# Reading a binder's interface on a PemK/MazF-family toxin

What does the binder cover? It lies over a largely greasy surface of the target, where a strand and the end of a helix meet, with polar and charged residues around the rim. The target is a type II toxin-antitoxin system toxin of the PemK/MazF family, and the sequence shown may be one domain of it.

Target sequence: MAEKSPKISPYVPNQQDIIYIDFNPSVGHEIRKRRPALVLSNQGYSRMTHLVVVAPITHAMNNSLRESGFLIRVNNDKIDGFVNPLQFFTYDFQSHHAEFVSVLDTPSFVRAKQTITDILN

Starting binder, 66 residues: MRRYDLEVRLVRLRGPNGRFVSLYVVIARDEDGNILFLFGTPAEDASERELEAAAREALDEAEARQ

Backbone model:
Amino acid sequence: MAEKSPKISPYVPNQQDIIYIDFNPSVGHEIRKRRPALVLSNQGYSRMTHLVVVAPITHAMNNSLRESGFLIRVNNDKIDGFVNPLQFFTYDFQSHHAEFVSVLDTPSFVRAKQTITDILN
Amino acid sequence: MRRYDLEVRLVRLRGPNGRFVSLYVVIARDEDGNILFLFGTPAEDASERELEAAAREALDEAEARQ
């Protein structure tokens, strides 16, 4: 091992991360689609379960989603789109090939997490 | 197969614009009551039956890929 090479540990998703992940739209009807997503689950959960809870980041919006008031704009140098916190999924992050991209700004993450909290309470 | 309790909810949220949105939410809990799996989608985008089927399929897939 090289003295100056960084040591890369296996990635474990952490809340507030933006990742690419292979979405499972439905079994047997469409191929998996690789799309950006916001990680909602904390890293401890992912370490214990091998799972991640994500909300998709989409470029396309229908009128219903746009008028919901819940979509959260993401505009950084790597990802452009909207977090949809009204839609969320749980996947095994290794078998769905989760890949770290960036970290969402904190105000936007707080908005997304508050929506999830409201849904669960 | 891991034992879990599956709950499907219809949740209504009041949006920032004052309009309500409805979601179907599927919650799977382990034997200790901890949330193991979570799925949700706007009710206008899927029926309760469709969401429950998708959640069950995803749970089966996660178990099978071990």
């Amino acid at each position: 091992m090289a003295e100056k090479s960084p040591k890369i540990s296996p990635y474990v998703p952490n809340q507030q991360d933006i990742i690419y992940i292979d979405f499972n739209p439905s079994v047997g009807h469409e191929i998996r689609k690789r799309r950006p997503a916001l990680v909602l689950s904390n890293q401890g959960y992912s370490r214990m379960t091998h799972l991640v809870v994500v909300a998709p980041i989409t470029h396309a919006m229908n009128n219903s989603l746009r008028e919901s008031g819940f979509l959260i704009r993401v505009n950084n140098d790597k990802i452009d789109g909207f977090v949809n916190p009204l839609q969320f999924f749980t996947y095994d992050f290794q078998s769905h090939h989760a890949e770290f991209v960036s970290v969402l700004d904190t105000p936007s993450f707080v908005r997304a997490k508050q929506t999830i909290t409201d849904i669960l309470n | 197969m891991r034992r879990y309790d599956l709950e499907v909810r219809l949740v209504r949220l009041r949006g920032p614009n004052g309009r309500f949105v409805s979601l179907y939410v599927v919650i799977a809990r382990d034997e200790d009551g901890n949330i193991l799996f979570l799925f949700g989608t706007p009710a206008e985008d899927a029926s309760e039956r469709e969401l429950e089927a998708a959640a069950r399929e995803a749970l089966d897939e996660a178990e099978a890929r071990q």

Which residues form that surface? The target's Leu86, Phe88, Ile119 and Leu120 make the greasy center, with Phe70 and Gly69 in a loop at one side. Glu67, Arg32 and Asp92 supply charge nearby. The binder lays three strands and a helix over them. Every structure and every outcome here is computed; nothing has been measured.

Each candidate below is compared with the baseline, the best design so far.

## The middle strands

What happens with Leu38Trp/Glu57Phe/Arg65Val? In the starting design, the binder's Leu38 sits on the target's Val53, Phe88 and Leu120, and its backbone hydrogen-bonds to Thr90. Glu57 has no steady contact, and Arg65 only grazes Ser95. The candidate scores far below the baseline, which stays unchanged. The model finds no trustworthy placement for it, so the new contacts cannot be read. The bulk of tryptophan in a filled spot may contribute, but the three swaps cannot be separated.

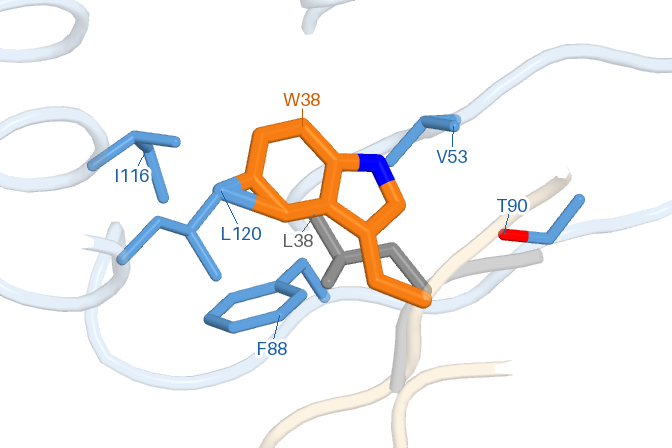
Leu38Trp beside the target's Val53, Phe88, Thr90, Ile116 and Leu120, with the old side chain gray, the new one orange and target residues blue. In every panel, a dashed line is a polar contact in that particular model; only those that persist from model to model count as bonds in the text.

What about Leu23Val/Gly40Trp? Leu23 rests on the target's Leu86 and Ile119, while Gly40 pairs backbone to backbone with Phe88. This candidate is predicted to destabilize the complex severely, and neither swap is kept. Again no reliable pose emerges. A large ring replacing a glycine that lies against the target is a likely problem, though the smaller Val23 may share the blame.

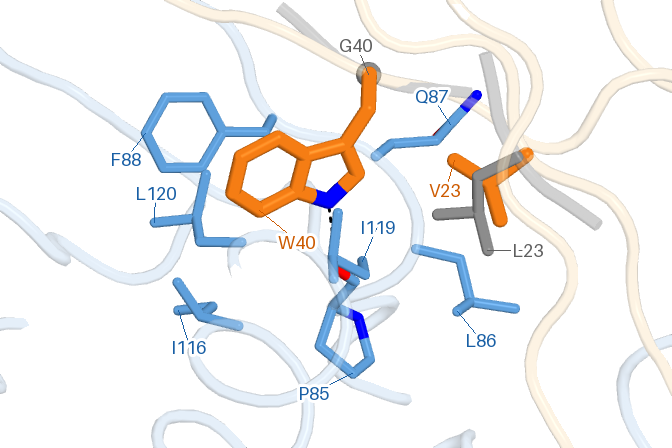
Gly40Trp and Leu23Val near the target's Leu86, Phe88, Ile119 and Leu120.

## Strand ends and the helix face

How does Gly15Tyr/Phe37Leu/Glu57Asp compare? Gly15 lightly meets the target's Ser68 and Phe70, Phe37 covers Leu51 and Thr90, and Glu57 makes no steady contact. The candidate scores level with the baseline, so its swaps are set aside. Tyr15 gains fuller contact with Ser68 and Phe70, but Leu37 keeps only Thr90, and Asp57 still touches nothing steadily. Small losses at Leu13, Pro16 and Val21 may offset what the tyrosine adds.

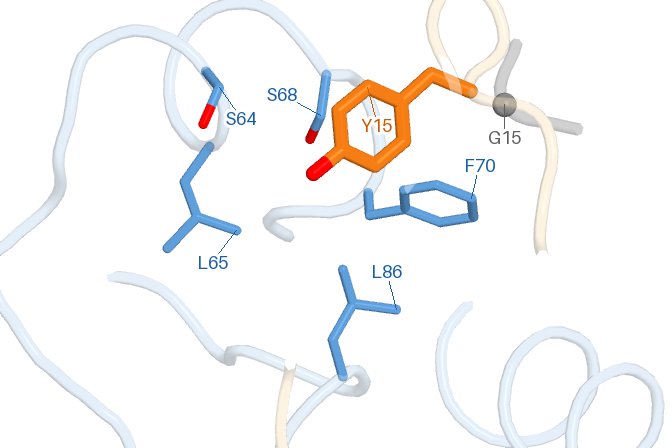
Gly15Tyr among the target's Ser64, Leu65, Ser68, Phe70 and Leu86.

And Phe39Ala/Ala54Met/Glu57Gln? Phe39 lies on the target's Phe89 and Thr90; Ala54 and Glu57 have no steady partner. This one scores above the baseline, and all three swaps carry forward. Ala39 still meets Phe89, and Met54 now reaches it from the helix, while Gln57 stays idle. Greasy contact from Met54 plausibly helps, even though Glu61 loses its salt bridge with Arg32. No single swap can claim the gain.

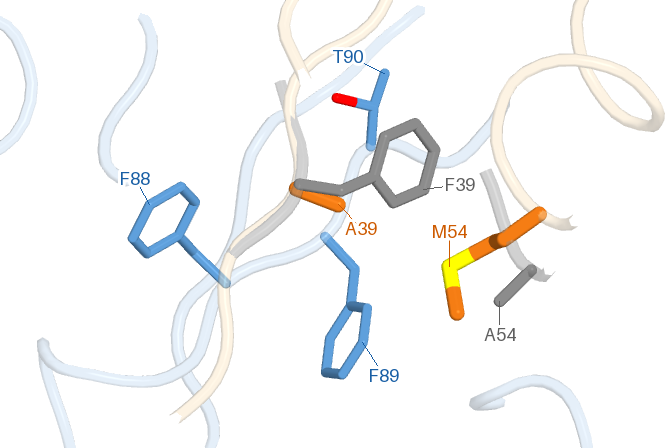
Phe39Ala and Ala54Met around the target's Phe88, Phe89 and Thr90.

What does Val21Ile/Phe37Ala/Leu38Ile do? Val21 sits on the target's Phe70 and Leu86, and Phe37 now touches only Thr90. Leu38 covers Phe88 and Leu120, with backbone hydrogen bonds to Thr90. The candidate is predicted to stabilize the complex further, so it becomes the baseline. Ile21 and Ala37 keep their partners, and Ile38 keeps its own while adding Val53. Better greasy contact at position 38 is one possible reason, but the swaps arrive together.

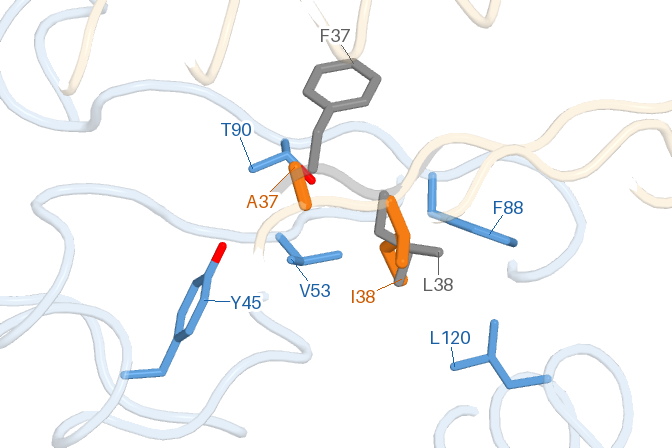
Leu38Ile and Phe37Ala near the target's Tyr45, Val53, Phe88, Thr90 and Leu120.

## Strand 1, the loop and the helix

What follows from Leu13Glu/Arg14Asn/Leu59Phe? Leu13 rests on the target's Phe70 and Ile119, Arg14 brushes Phe70, and Leu59 brushes Leu51. The candidate scores below the baseline, which holds. Glu13 remains beside Phe70 and Ile119 but also comes close to Asp118, another negative charge. Asn14 changes little, and Phe59 loses its slight contact. Placing a charge on a greasy patch near a like charge is the likeliest cost.

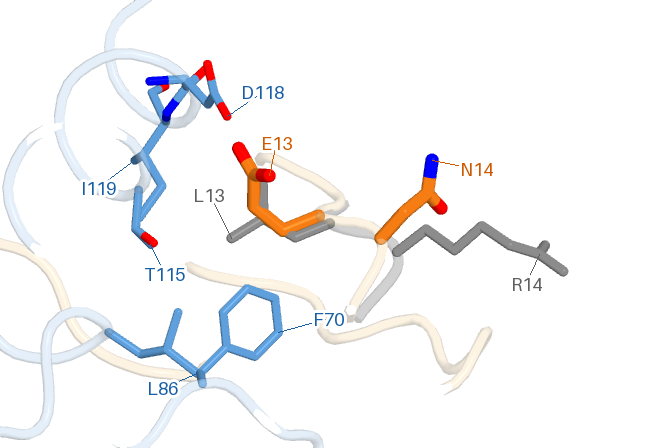
Leu13Glu and Arg14Asn beside the target's Phe70, Leu86, Asp118 and Ile119.

How does Pro16Arg/Ile38Val/Asp45Glu fare? Pro16 lies on the target's Gly69 and Phe70. Ile38 covers Val53, Phe88 and Leu120 and bonds to Thr90 through its backbone, while Asp45 grazes Asn62. It scores far below the baseline, and nothing is carried forward. The whole pose shifts: Arg16 ends up against Arg111, Val38 keeps only Phe88, and Glu45 hydrogen-bonds to Ser64. Repulsion between the two arginines may contribute, but the shift hides each swap's share.

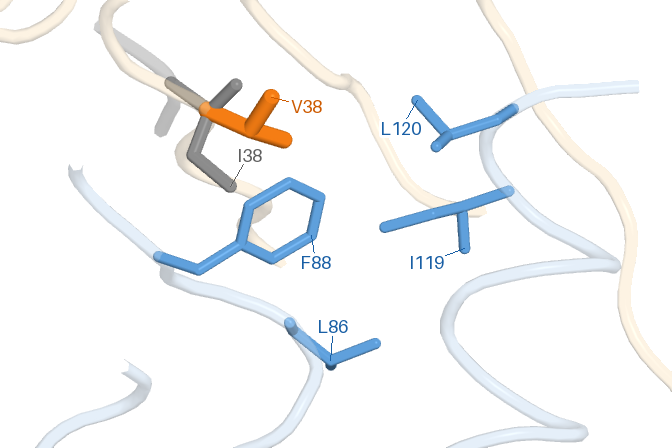
Ile38Val near the target's Leu86, Phe88, Ile119 and Leu120, with the old binder laid onto the new pose.

What becomes of Arg9Gly/Ile27Thr/Ala39Ser? The side chain of Arg9 hydrogen-bonds to the backbone of the target's Leu120, Ile27 covers that same leucine, and Ala39 lightly meets Phe88 and Phe89. The model expects a large loss of stability, so the baseline remains. No dependable pose is available. Glycine has no side chain to replace arginine's bond, and threonine is more polar than isoleucine; either could matter.

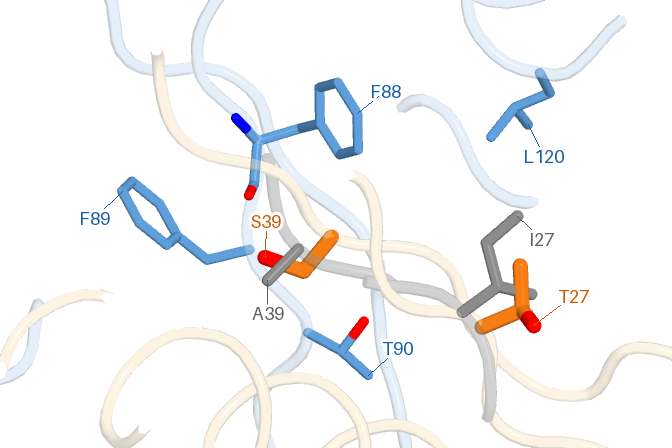
Ala39Ser and Ile27Thr by the target's Phe88, Phe89, Thr90 and Leu120, with the variant laid onto the earlier design's pose.

What about Ala58Arg/Glu61Asn/Ala62Val on the helix? Ala58 touches the target's Thr90 and Ala62 touches Leu51. Glu61 forms a salt bridge with Arg32, hydrogen-bonds to His96 and contacts Asp92. This candidate is predicted to destabilize the complex, and the swaps are dropped. Arg58 gains hydrogen bonds to Tyr91 and the backbone of Thr90, and Val62 stays on Leu51, but Asn61 has no steady contact. Losing the negative charge opposite Arg32 is a plausible cause.

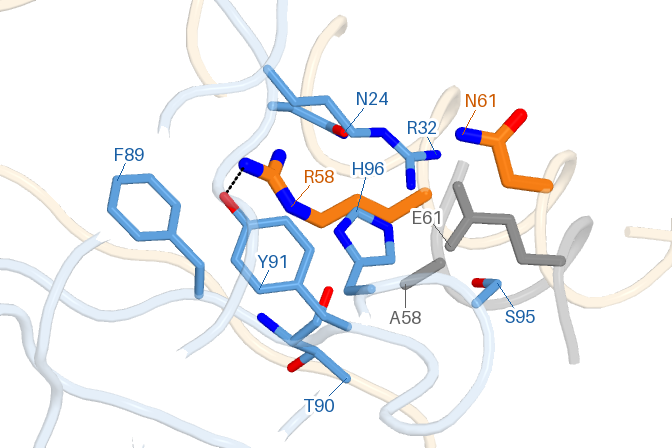
Ala58Arg and Glu61Asn around the target's Arg32, Thr90, Tyr91 and His96.

## The glycine, its neighboring strand and the loop

How does Gly40Ile/Glu44Ser/Asp45Ser behave? Gly40 pairs through its backbone with the target's Phe88, Glu44 hydrogen-bonds to Asn62, and Asp45 grazes Asn62. It scores far below the baseline, which is retained. Ile40 keeps the backbone pairing and adds contact with Phe88 and Ile119, yet both serines lose their contacts, as do Val25 and Ile27 nearby. The added bulk may disturb those neighbors, though the serine swaps could also contribute.

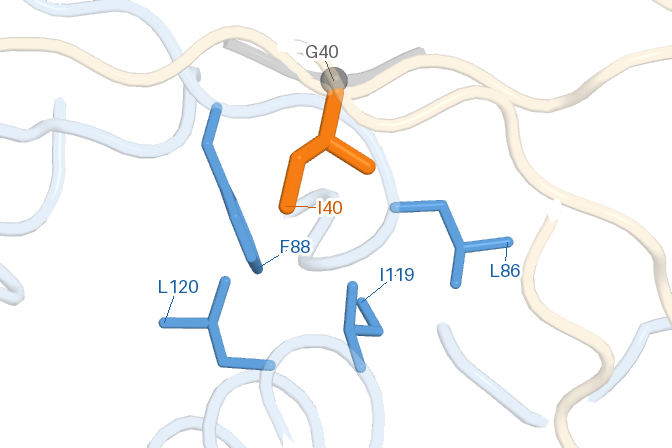
Gly40Ile beside the target's Leu86, Phe88, Ile119 and Leu120.

What does Val25Leu/Ile27Phe/Ala62Gln change? Val25 sits on the target's Phe88, Ile27 on Leu120 and Ala62 on Leu51. The result falls below the baseline, so none of these is kept. Leu25 adds Ile119, Phe27 holds Leu120, and Gln62 adds a hydrogen bond to the backbone of Thr49. However, Arg9 loses its bond to Leu120's backbone and Ile38 loses contact with that residue. Larger side chains may crowd this area.

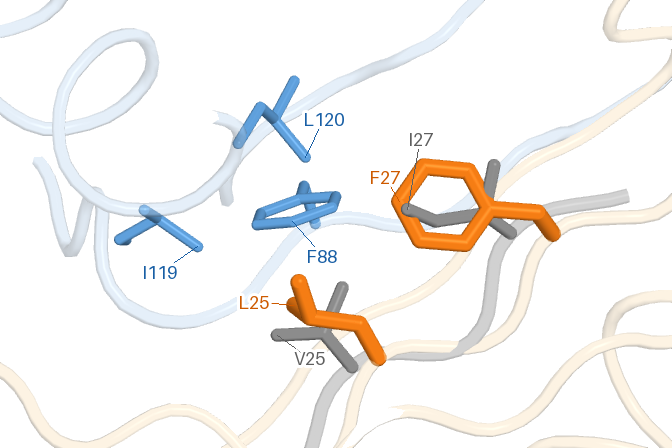
Val25Leu and Ile27Phe near the target's Phe88, Ile119 and Leu120.

And Pro16Lys/Thr41Ala? Pro16 lies on the target's Gly69 and Phe70, and Thr41 hydrogen-bonds to Gln87. The candidate scores above the baseline, and both swaps carry forward. Lys16 pairs backbone to backbone with Ser68 and stays on Gly69; Ala41 only skims Leu86 and Gln87, while Asp45 picks up a hydrogen bond to Gln87. That replacement bond may offset the one lost at position 41, but the contacts do not fully explain the gain.

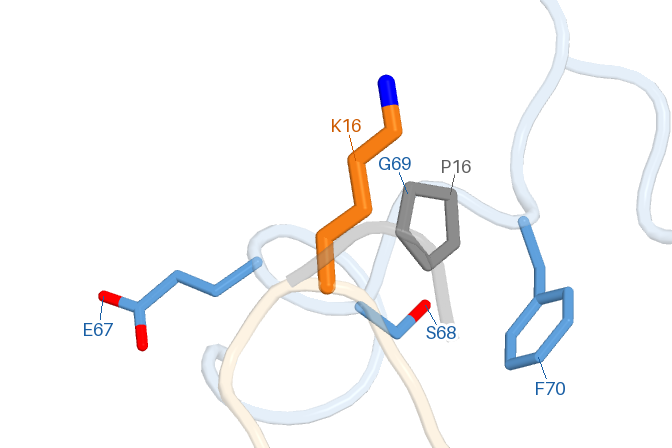
Pro16Lys by the target's Glu67, Ser68, Gly69 and Phe70.

## The helix end and the strand core

What results from Arg19Thr/Gln57Leu/Arg65Ser? Arg19 skims the target's Ser64, and Gln57 skims Asn24 and Arg32. Arg65 does more: a salt bridge with Asp92, a hydrogen bond to Gln94, and contact with His50. The candidate scores about even with the baseline, so the existing design stays. Thr19 and Leu57 retain only faint contacts, while Ser65 hydrogen-bonds to Asp92. That surviving polar link may soften the loss of arginine's charge.

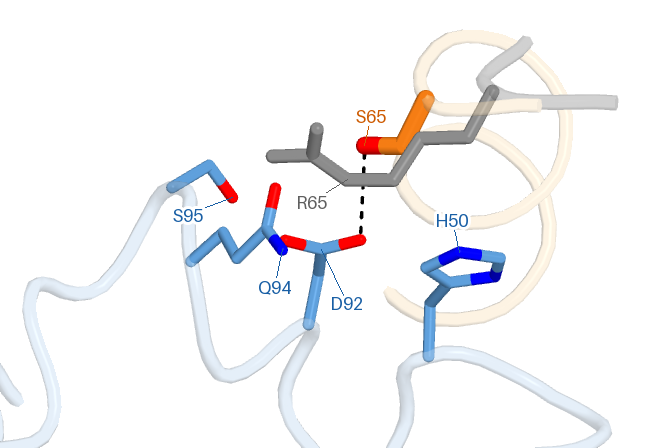
Arg65Ser near the target's His50, Asp92, Gln94 and Ser95.

How does Leu23Phe/Val25Leu/Ile38Val compare? Leu23 covers the target's Leu86 and Ile119, Val25 covers Phe88, and Ile38 covers Val53, Phe88 and Leu120. It is predicted to destabilize the complex strongly, and the baseline stands. Phe23 adds Phe88 and Leu25 adds Ile119 and Leu120, but Val38 loses Leu120, and Ile21 and Ile27 lose contacts too. Two larger side chains and one smaller one probably upset the fit, with no way to rank them.

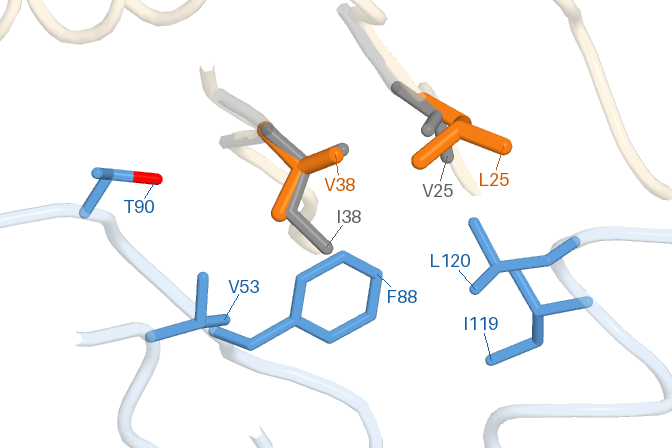
Ile38Val and Val25Leu around the target's Val53, Phe88, Ile119 and Leu120.

What about Leu23Tyr/Gly40Ala? Leu23 still rests on the target's Leu86 and Ile119, and Gly40 still pairs with Phe88's backbone. The score drops far below the baseline, so neither swap is adopted. There is no reliable pose to inspect. Tyrosine brings a polar hydroxyl to a greasy site, a possible cost, but the alanine is not tested alone.

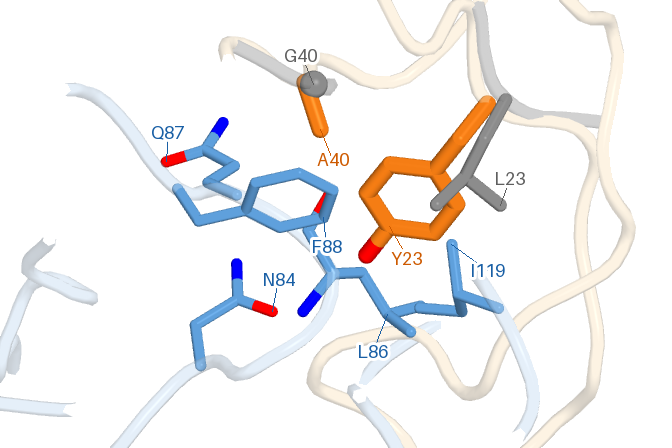
Gly40Ala and Leu23Tyr by the target's Leu86, Gln87, Phe88 and Ile119, with the variant laid onto the earlier design's pose.

What does Lys16Gly/Ile27Val/Leu36Tyr do? Lys16 pairs with the target's Ser68 and touches Gly69, Ile27 covers Leu120, and Leu36's backbone hydrogen-bonds to Tyr45. The candidate scores far below the baseline and is not kept. Gly16 retains the Ser68 pairing but loses Gly69, Val27 only skims Leu120, and Tyr36 loses its hydrogen bond. Reduced greasy contact at position 27 may be part of the cause.

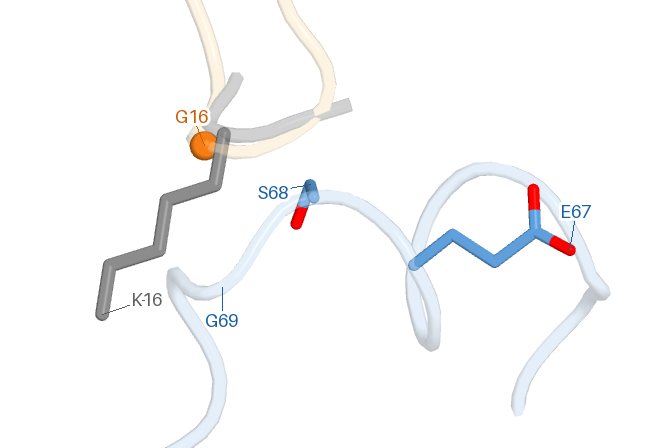
Lys16Gly beside the target's Glu67, Ser68 and Gly69.

The best design overall is therefore the baseline set by Pro16Lys/Thr41Ala, which also carries the swaps at positions 21, 37, 38, 39, 54 and 57. It scores far above the starting design.

Final binder: MRRYDLEVRLVRLRGKNGRFISLYVVIARDEDGNILAIAGAPAEDASERELEAMARQALDEAEARQ

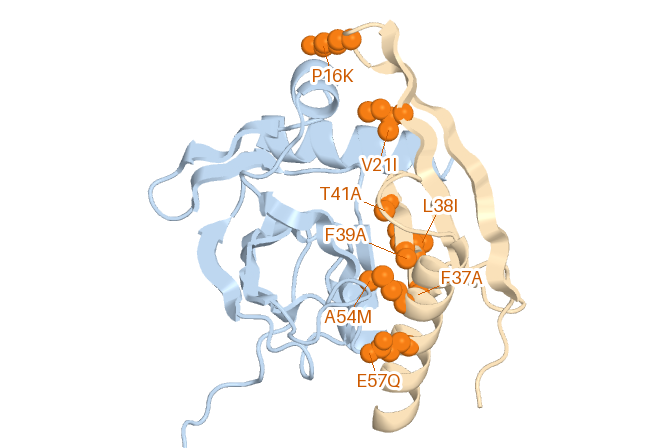
The whole final complex, with the target pale blue, the binder pale orange, and side chains that differ from the start shown as orange spheres.

## What this target wants from a binder

Which positions carry the interface? The predictions favor a greasy core: Leu13, Ile21, Leu23, Val25, Ile27 and Ile38, facing the target's Phe70, Leu86, Phe88, Ile119 and Leu120. Fit seems to matter as much as greasiness. Valine, phenylalanine and tyrosine at position 23 all appear in candidates that score far lower, as do both that put valine at 38. Each includes other swaps, so these are leanings, not proofs.

What should position 40 hold? Glycine is favored: tryptophan, isoleucine and alanine all appear in much weaker candidates, never alone. Positions 37 and 39 seem not to need large aromatics, since alanine at each belongs to a candidate that scores higher.

Where does polarity belong? At the rim. Glu61 near Arg32 and His96, and Arg9 at Leu120's backbone, look worth keeping. Arg65 suits Asp92, though serine there appears in a candidate that holds level. Lysine is favored at position 16, while arginine there risks meeting Arg111.

What is best avoided? The predictions argue against charge at position 13 near Asp118, bulk at position 40, and resizing several core side chains at once.